The target was a DUF4262 domain-containing protein from Bradyrhizobium, or possibly one domain of it. Its site was a largely helical surface bordered by loops, with acidic side chains beside hydrophobic patches. The binder was a 120-residue nanobody, numbered sequentially along its chain. All structures and binding outcomes here were computed, not measured.

Target sequence: MFRDFEWPIAQEEADEALLRNIRERGCHILTGGGDNENPPYAFSVGLALNYAQAEIIVFGMAPLQAARAIDTVCSRATFGKKFIDGDISSDVIPGRKACFVEVPVEFYEKYLGAALWFYQNWPEPFPCLQLVWSDSEGRFPWEAGFDPALRKDQPILRGVS

Starting nanobody: EVQLVESGGGLVQPGGSLRLSCTTSTSISSLFSVGWYRQAPGKQRELVASIFVNGNKYYADSMKGRFTISRDNARNTVFLEMNNLTTEDTAVYYCNALERLPGLGFTRYWGQGTQVTVSS

Predicted complex (target, then binder):
């Protein structure tokens, strides 16, 4: 745990809720997107502090489903599991394979504003992984034969340049 | 409403250096971050560097070691020093600021951009 980390001071109720969840539940989960510019997404704040686990962002899932996937990652981290770039899991998202993919820091301002706020006194950029889910045939978006109907649901941030 | 004004762009030879400036219409300390994005023809806009209210700096990996972001709070100005420029650095460079909103939200402001051209 980073001993010298100074938590930001809450200025309003949403800040308080985020800080409380990080302290009491291990992380806070936020949602965004679902507009003309971005598919729906959800992300965590607090995993890096509490468990040395990269924060998680996931695109193209319903909010409850996304929260359950992130909660599963959080639960595994409490028992010492660390997911890193390139890891594949079949039990984080029921019925699908998932791949953890490093998120380049240049995407943090677009998607991860609340995490940037929370970690503002962190001496390095906090780590983040995108949770990429497979189609029904177990293929990821970068693989031949991936279901083209699902491609727009999850931009692959590492491959966007 | 925050206005951002860039200056310092221009034509430079490969290996050369430029210093970009961004002056903000409000105090830099009231903004969550101020930084620089760039967009080359046919490419998506990408982060170059940001400096946060607490002084922390983020750089895109390809910019580390060559570009330096800094600020002068008294003059409401953020700088980008670009060294060892190559033709791949040719782009319009935009100043960008984030301001916190209630509900863990943010709003983003953009400058009009300044052209940097690196040509042999």
């Amino acid at each position: 745990m980073f001993r010298d980390f100074e938590w930001p001071i809450a200025q309003e109720e949403a800040d308080e809720a985020l800080l409380r969840n990080i302290r009491e539940r291990g992380c806070h989960i936020l949602t965004g997107g679902g507009d003309n510019e971005n598919p729906p997404y959800a992300f965590s704040v607090g995993l890096a502090l509490n468990y040395a686990q990269a924060e998680i962002i996931v695109f193209g899932m319903a909010p409850l489903q996304a929260a359950r996937a992130i909660d599963t990652v959080c639960s595994r981290a409490t028992f010492g599991k660390k997911f890193i770039d390139g890891d594949i899991s079949s039990d984080v998202i029921p019925g699908r394979k998932a791949c953890f993919v490093e998120v380049p820091v240049e995407f943090y301002e677009k998607y991860l504003g609340a995490a940037l706020w929370f970690y503002q006194n962190w001496p390095e950029p906090f780590p983040c992984l995108q949770l990429v889910w497979s189609d029904s045939e177990g293929r990821f978006p970068w693989e031949a034969g991936f279901d083209p109907a699902l491609r727009k649901d999850q931009p692959i941030l590492r491959g966007v340049s | 409403e925050v206005q951002l004004v860039e200056s310092g762009g221009g034509l430079v030879q490969p290996g050369g250096s430029l210093r970009l400036s961004c002056t903000t219409s409000t105090s830099i300390s009231s903004l969550f971050s101020v930084g620089w994005y760039r967009q080359a023809p046919g490419k998506q806009r990408e982060l170059v560097a940001s400096i946060f209210v607490n002084g922390n700096k983020y750089y895109a990996d390809s910019m580390k070691g060559r570009f330096t972001i800094s600020r002068d709070n008294a003059r409401n100005t953020v700088f980008l020093e670009m060294n060892n420029l190559t033709t791949e650095d040719t782009a319009v460079y935009y100043c960008n600021a984030l301001e916190r909103l209630p509900g863990l939200g943010f709003t983003r402001y953009w400058g009009q951009g300044t052209q940097v051209t690196v040509s042999s």

## Design 1: p.Arg100Val

Variant p.Arg100Val had far lower predicted affinity than the starting design and was dropped. In CDR3, Arg100 had formed a salt bridge with target Asp15 and rested against Trp117. The valine variant could not be placed reliably, probably because a short, neutral side chain cannot pair with the aspartate.

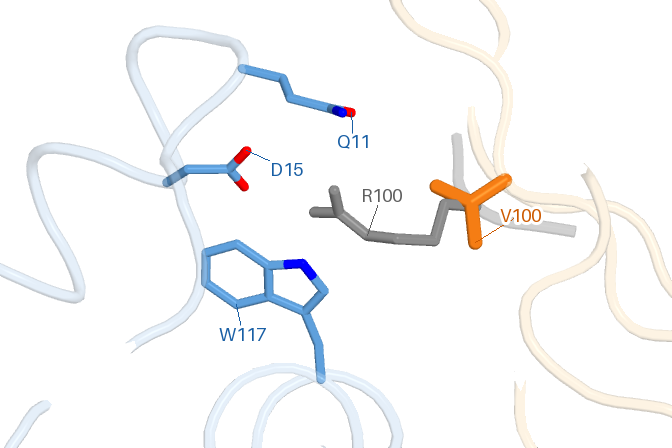
p.Arg100Val overlaid on the earlier pose near Gln11, Asp15 and Trp117, with the old side chain gray, the new one orange and target residues blue. These views use one predicted model apiece and draw its polar contacts as dashes; some don't hold up in repeat predictions, and the text doesn't count them.

## Design 2: p.Phe32Trp

The computed affinity conferred by p.Phe32Trp trailed far behind that of the starting design, which was retained. Phe32 in CDR1 had lain against target Leu116 and Trp117. Tryptophan left the binding pose uncertain, suggesting that its larger ring did not fit this hydrophobic patch.

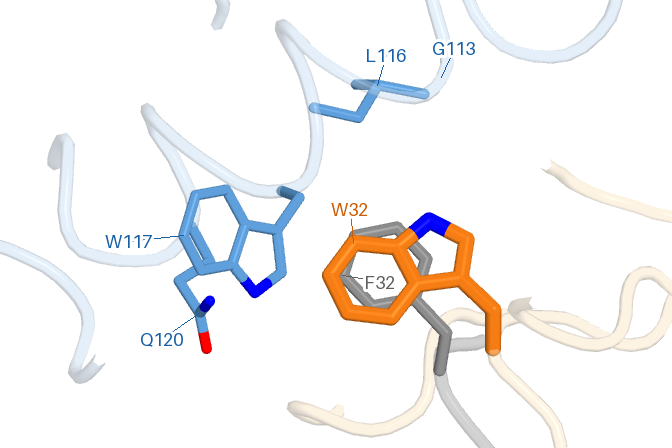
p.Phe32Trp beside target Leu116, Trp117 and Gln120.

## Design 3: p.Tyr58Asp

Computationally, the binder carrying p.Tyr58Asp bound far less favorably than the starting design and was set aside. Tyr58 in CDR2 had covered target Val105, Leu116 and Pro125. No dependable complex emerged with aspartate, which presumably removed that cover and brought a charge to a nonpolar surface.

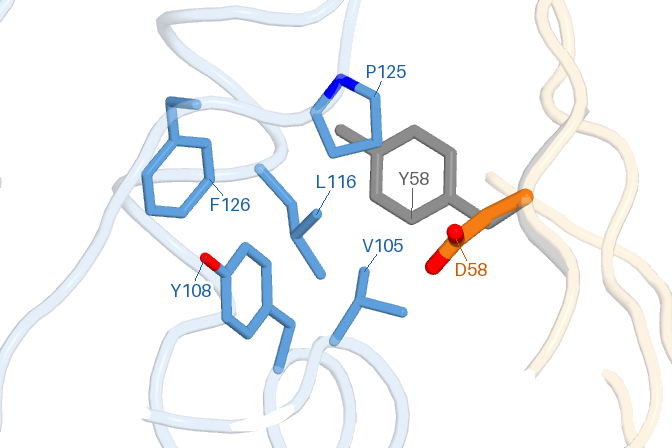
p.Tyr58Asp overlaid on the earlier pose near target Val105, Leu116 and Pro125.

## Design 4: p.Asn56Ser

According to the structural model, p.Asn56Ser sharply decreased binding, so the starting design stayed. Asn56 in CDR2 had hydrogen-bonded to the target backbone at Gln120 and Trp122. The serine variant had no trustworthy pose, perhaps because a short hydroxyl side chain cannot bridge the loop as the amide did.

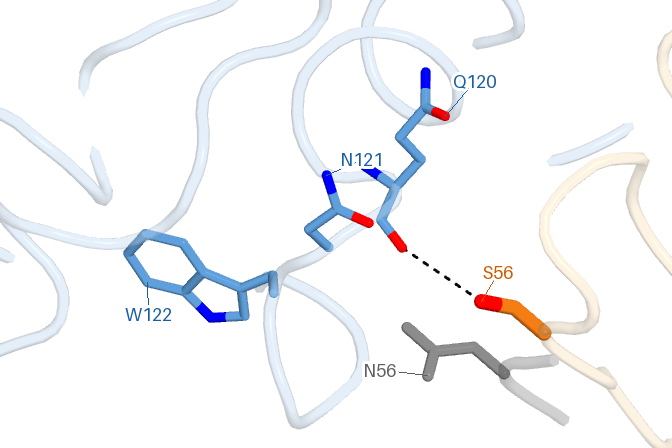
p.Asn56Ser beside target Gln120, Asn121 and Trp122.

## Design 5: p.Phe106Tyr

With p.Phe106Tyr, the binder was predicted to grip far worse than the starting design, and the mutation was discarded. Phe106 in CDR3 had sat against target Gly113, where the lack of a side chain lets a ring approach the helix closely. Tyrosine gave no reliable placement; its hydroxyl may have lacked room or a polar partner.

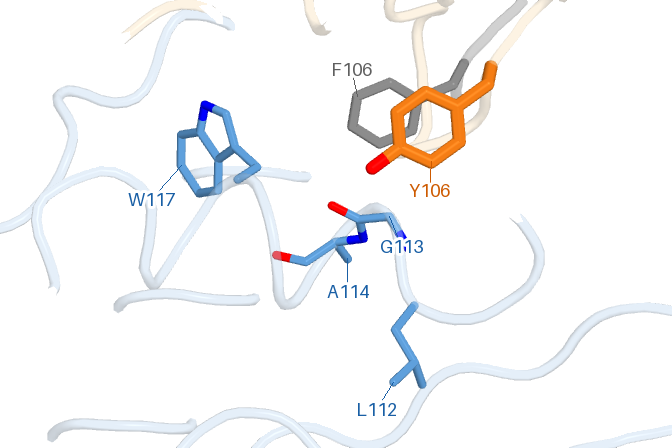
p.Phe106Tyr beside target Gly113, Ala114 and Trp117.

## Design 6: p.Asn54Thr

Versus the starting design, p.Asn54Thr was predicted to be the stronger binder, and it became the best design so far. In CDR2, threonine kept asparagine's contact with target Gln120 and the hydrogen bond to its backbone, but lost the bond to Asn121. Elsewhere, binder Ser33 gained a hydrogen bond to target Glu109, and binder Ala60 met Glu106. The benefit may have come from a slight reseating, since the local contacts alone did not explain it.

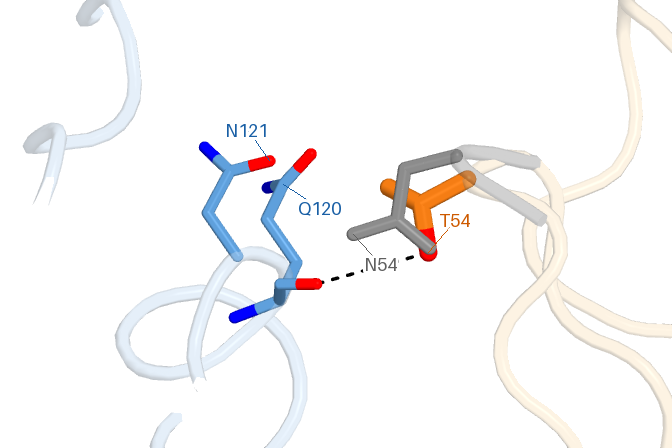
p.Asn54Thr beside target Gln120 and Asn121.

## Design 7: p.Tyr58Trp

Variant p.Tyr58Trp had higher predicted affinity than the best design so far and was carried forward with Thr54. Tryptophan kept tyrosine's contacts with target Leu116 and Pro125, gave up Val105, and reached Tyr119, Glu124 and Phe126. It also hydrogen-bonded to the Trp122 backbone.

Binder Leu47 shifted from target Glu106 to Val105, while binder Phe32 reached Gln120 and Tyr37 reached Glu106. Binder Ser33 and Ser50 lost their hydrogen bonds to Glu109. The broader ring and its NH donor probably outweighed those losses.

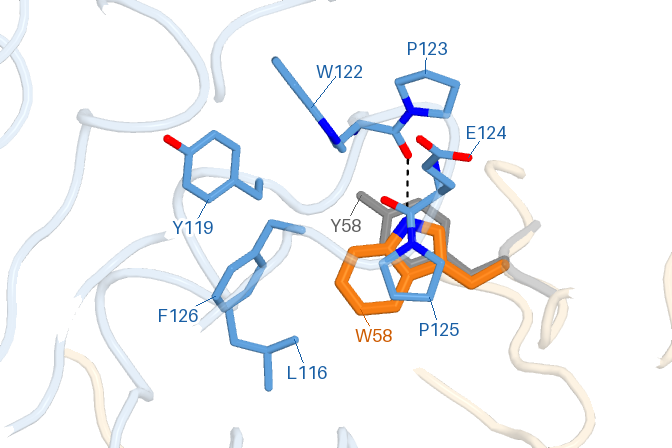
p.Tyr58Trp among target Leu116, Tyr119, Trp122, Pro125 and Phe126, with the old binder overlaid on the new pose.

## Design 8: p.Ser33Ile

The modelled affinity conferred by p.Ser33Ile exceeded that of the best design so far, and the mutation was kept alongside Thr54 and Trp58. Ser33 in CDR1 had by then no stable target contact. Isoleucine reached target Leu116, and binder Phe106 gained contact with Ala114. Turning an idle polar residue into a hydrophobic partner likely buried the leucine more fully.

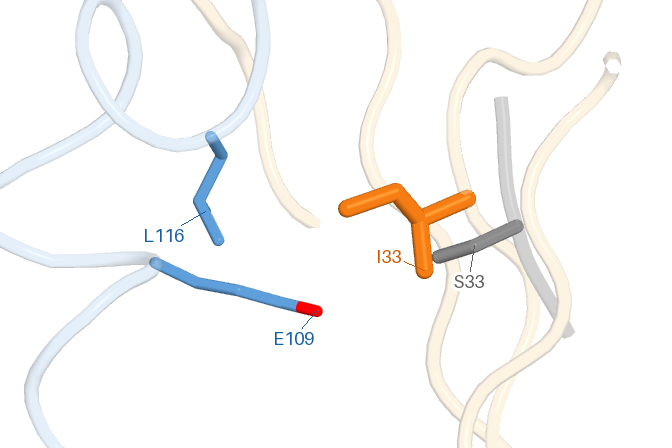
p.Ser33Ile beside target Glu109 and Leu116.

## Design 9: p.Leu104Ser

Computationally, the binder carrying p.Leu104Ser bound comparably to the best design so far, which stood. Leu104 in CDR3 had touched target Ala14, Leu18, Leu30 and Ala114. Serine lost these contacts but kept a backbone hydrogen bond to Glu12 and added another bond to that residue. Binder Arg45 and Arg100 gained salt bridges to Glu106 and Glu12 respectively, while binder Gln44 left Ser161. Either the polar gains compensated or leucine's packing mattered little.

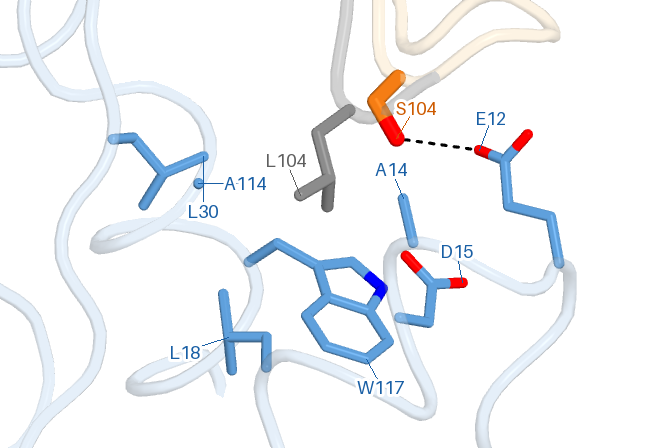
p.Leu104Ser near target Glu12, Ala14, Leu18 and Leu30.

## Design 10: p.Gly103His

According to the structural model, p.Gly103His left binding about level with the best design so far and was not adopted. Like glycine, histidine at this CDR3 position hydrogen-bonded to target Glu12 through its backbone, an interaction that needs no particular side chain.

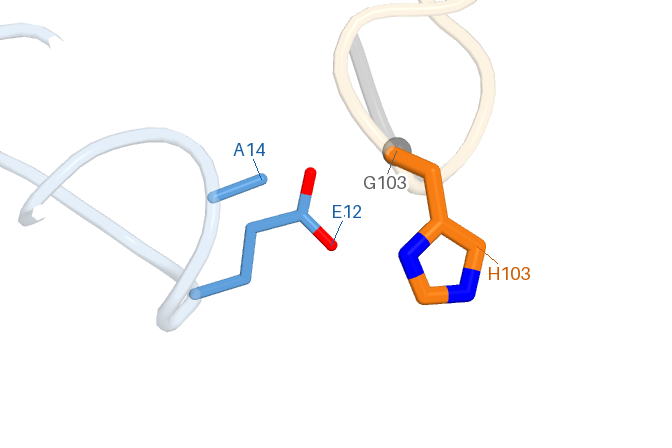
p.Gly103His beside target Glu12 and Ala14.

## Design 11: p.Arg100Met

With p.Arg100Met, the binder was expected to grip far worse than the best design so far, which remained. Arginine's contacts with target Asp15 and Trp117 gave way to an uncertain pose. Methionine is long but neutral, so together with valine it pointed to the missing charge as the likely cause.

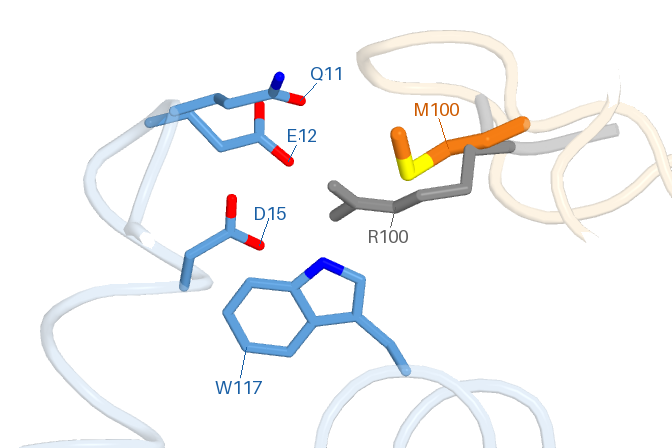
p.Arg100Met overlaid on the earlier pose near target Glu12, Asp15 and Trp117.

## Design 12: p.Gly103Asp

Versus the best design so far, p.Gly103Asp was predicted to be about as good a binder and was not kept. The backbone hydrogen bond to target Glu12 survived again. Even a negative charge was tolerated near this glutamate, suggesting that the side chain faced solvent.

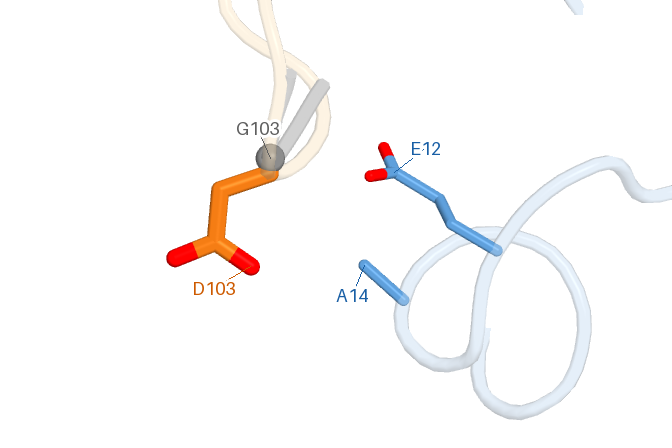
p.Gly103Asp beside target Glu12 and Ala14.

## Design 13: p.Leu104Pro

Variant p.Leu104Pro had predicted affinity similar to the best design so far and did not replace it. Proline, which lacks a backbone NH, only grazed target Glu12 and lost leucine's hydrogen bond and hydrophobic contacts. Binder Gln44 gained a hydrogen bond to the target's Leu157 backbone, and binder Arg45 met Glu106. Position 104 appeared to contribute less than its contacts implied.

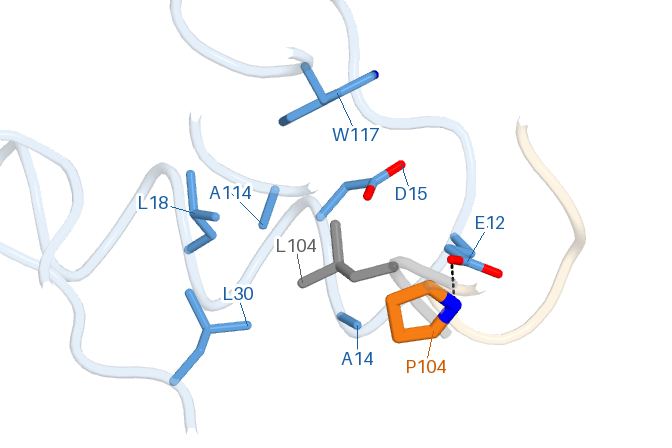
p.Leu104Pro near target Glu12, Ala14, Leu18 and Leu30.

## Design 14: p.Leu104His

The computed affinity conferred by p.Leu104His roughly equalled that of the best design so far, so leucine stayed. Histidine preserved leucine's contacts and added a hydrogen bond to target Asp15, while binder Arg100 gained a salt bridge to Glu12. These additions brought no clear benefit, possibly because water competes for such partners.

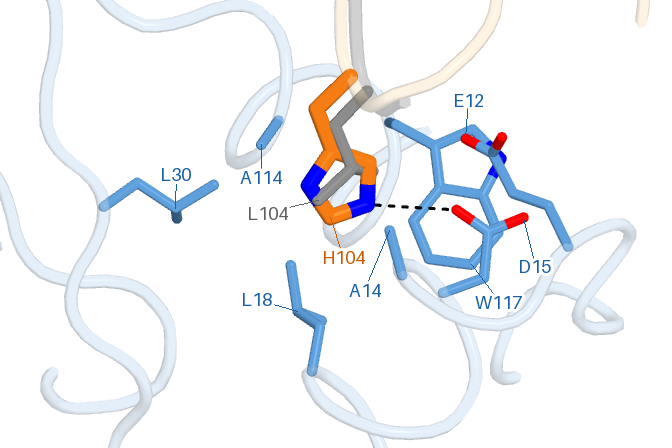
p.Leu104His near target Glu12, Asp15, Leu18 and Leu30.

## Design 15: p.Leu101Ile

Computationally, the binder carrying p.Leu101Ile bound comparably to the best design so far and was set aside. Leu101 in CDR3 had only brushed target Glu12, and isoleucine made no lasting contact. Binder Arg100 gained a salt bridge to Glu12, while binder Leu104 let go of Glu12, Ala14 and Leu18. This part of the loop seemed able to shift at little cost.

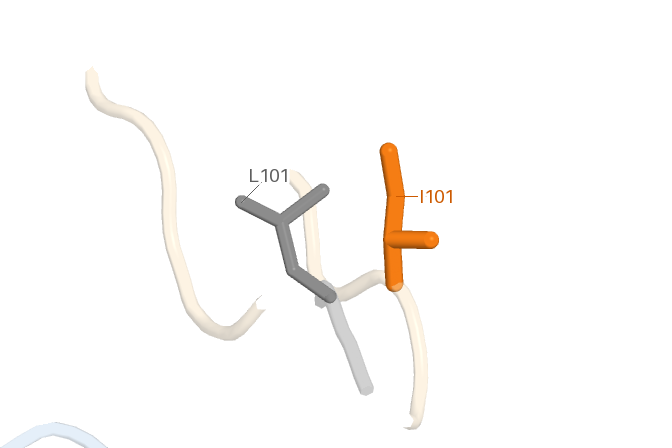
p.Leu101Ile, with no target residue close enough to be drawn.

## Design 16: p.Asn96Ser

According to the structural model, p.Asn96Ser bound about as well as the best design so far, which was retained. Asn96 at the base of CDR3 had hydrogen-bonded to target Glu109, which the shorter serine scarcely reached. Binder Tyr37 settled against Glu109, and binder Arg100 paired with Glu12. The glutamate's other partners probably made the lost bond dispensable.

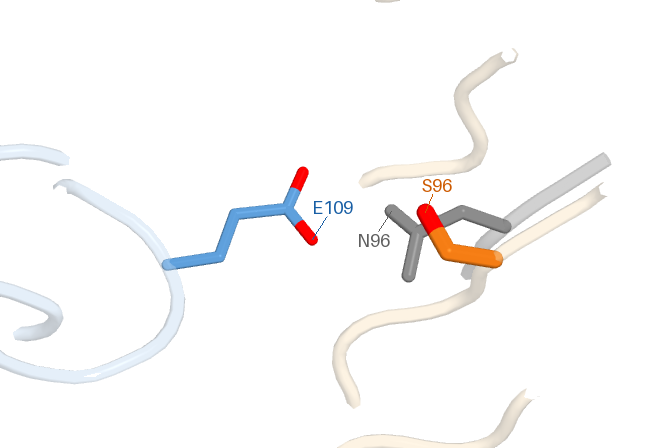
p.Asn96Ser beside target Glu109.

## Design 17: p.Arg100Lys

With p.Arg100Lys, the binder was predicted to grip about as well as the best design so far, and arginine stayed. Lysine kept the salt bridge to target Asp15 and the contact with Trp117, and also paired with Glu12. Binder Leu104 gained Trp117 but lost its backbone bond to Glu12, and binder Gln44 left Ser161. Set against valine and methionine, this suggested that a long, positive side chain was what mattered.

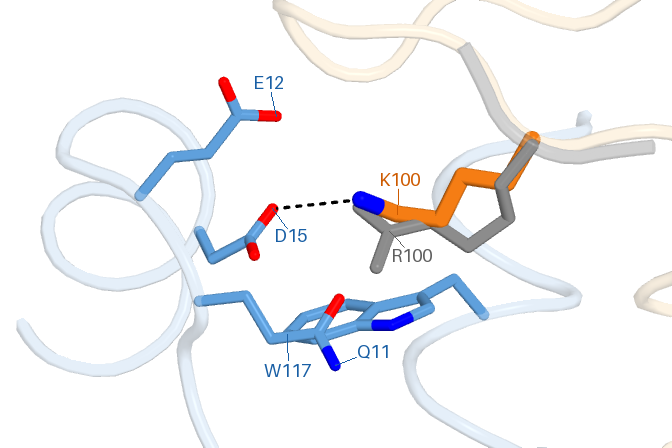
p.Arg100Lys beside target Glu12, Asp15 and Trp117.

## Design 18: p.Leu104Phe

Versus the best design so far, p.Leu104Phe was computed to be an equally good binder, or nearly so, and was not adopted. Phenylalanine kept leucine's hydrophobic contacts and reached target Asp15 and Trp117, but lost the backbone bond to Glu12. Binder Arg100 again paired with Glu12. Added bulk seemed to matter as little here as its removal had.

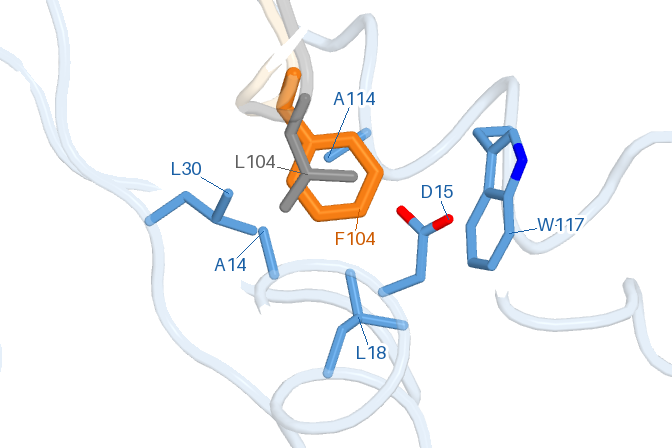
p.Leu104Phe near target Asp15, Leu18, Leu30 and Trp117.

## Overall result

The best design overall was design 8, carrying p.Ser33Ile + p.Asn54Thr + p.Tyr58Trp. It had a confidently modelled interface and was predicted to bind far better than the starting nanobody.

Final sequence: EVQLVESGGGLVQPGGSLRLSCTTSTSISSLFIVGWYRQAPGKQRELVASIFVTGNKWYADSMKGRFTISRDNARNTVFLEMNNLTTEDTAVYYCNALERLPGLGFTRYWGQGTQVTVSS

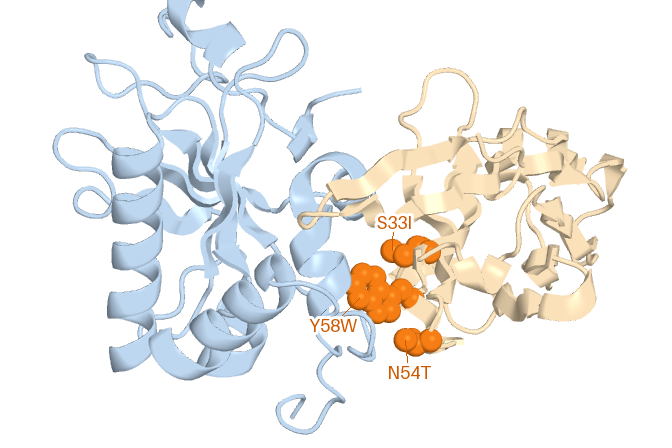
The final complex, with the target pale blue, the binder pale orange and the side chains that differ from the start as orange spheres.

## What the target wants

The predictions favored hydrophobic cover around target Leu116, supplied by binder Phe32, Ile33 and Trp58, with the tryptophan extending toward Pro125 and Phe126. They favored Thr54 and Asn56 against the target's Gln120–Trp122 loop, Phe106 against its Gly113 and Ala114, and arginine or lysine at binder position 100 facing Asp15. Binder Tyr37, Asn96, Leu98 and Arg108 surrounded target Glu109, although only Asn96 was varied, and it was replaceable.

Binder positions 101, 103 and 104 tolerated every substitution tried without clear gain. The changes to avoid, on these predictions, were a neutral residue at 100, aspartate at 58, serine at 56, and enlarging the phenylalanines to tryptophan at 32 or tyrosine at 106.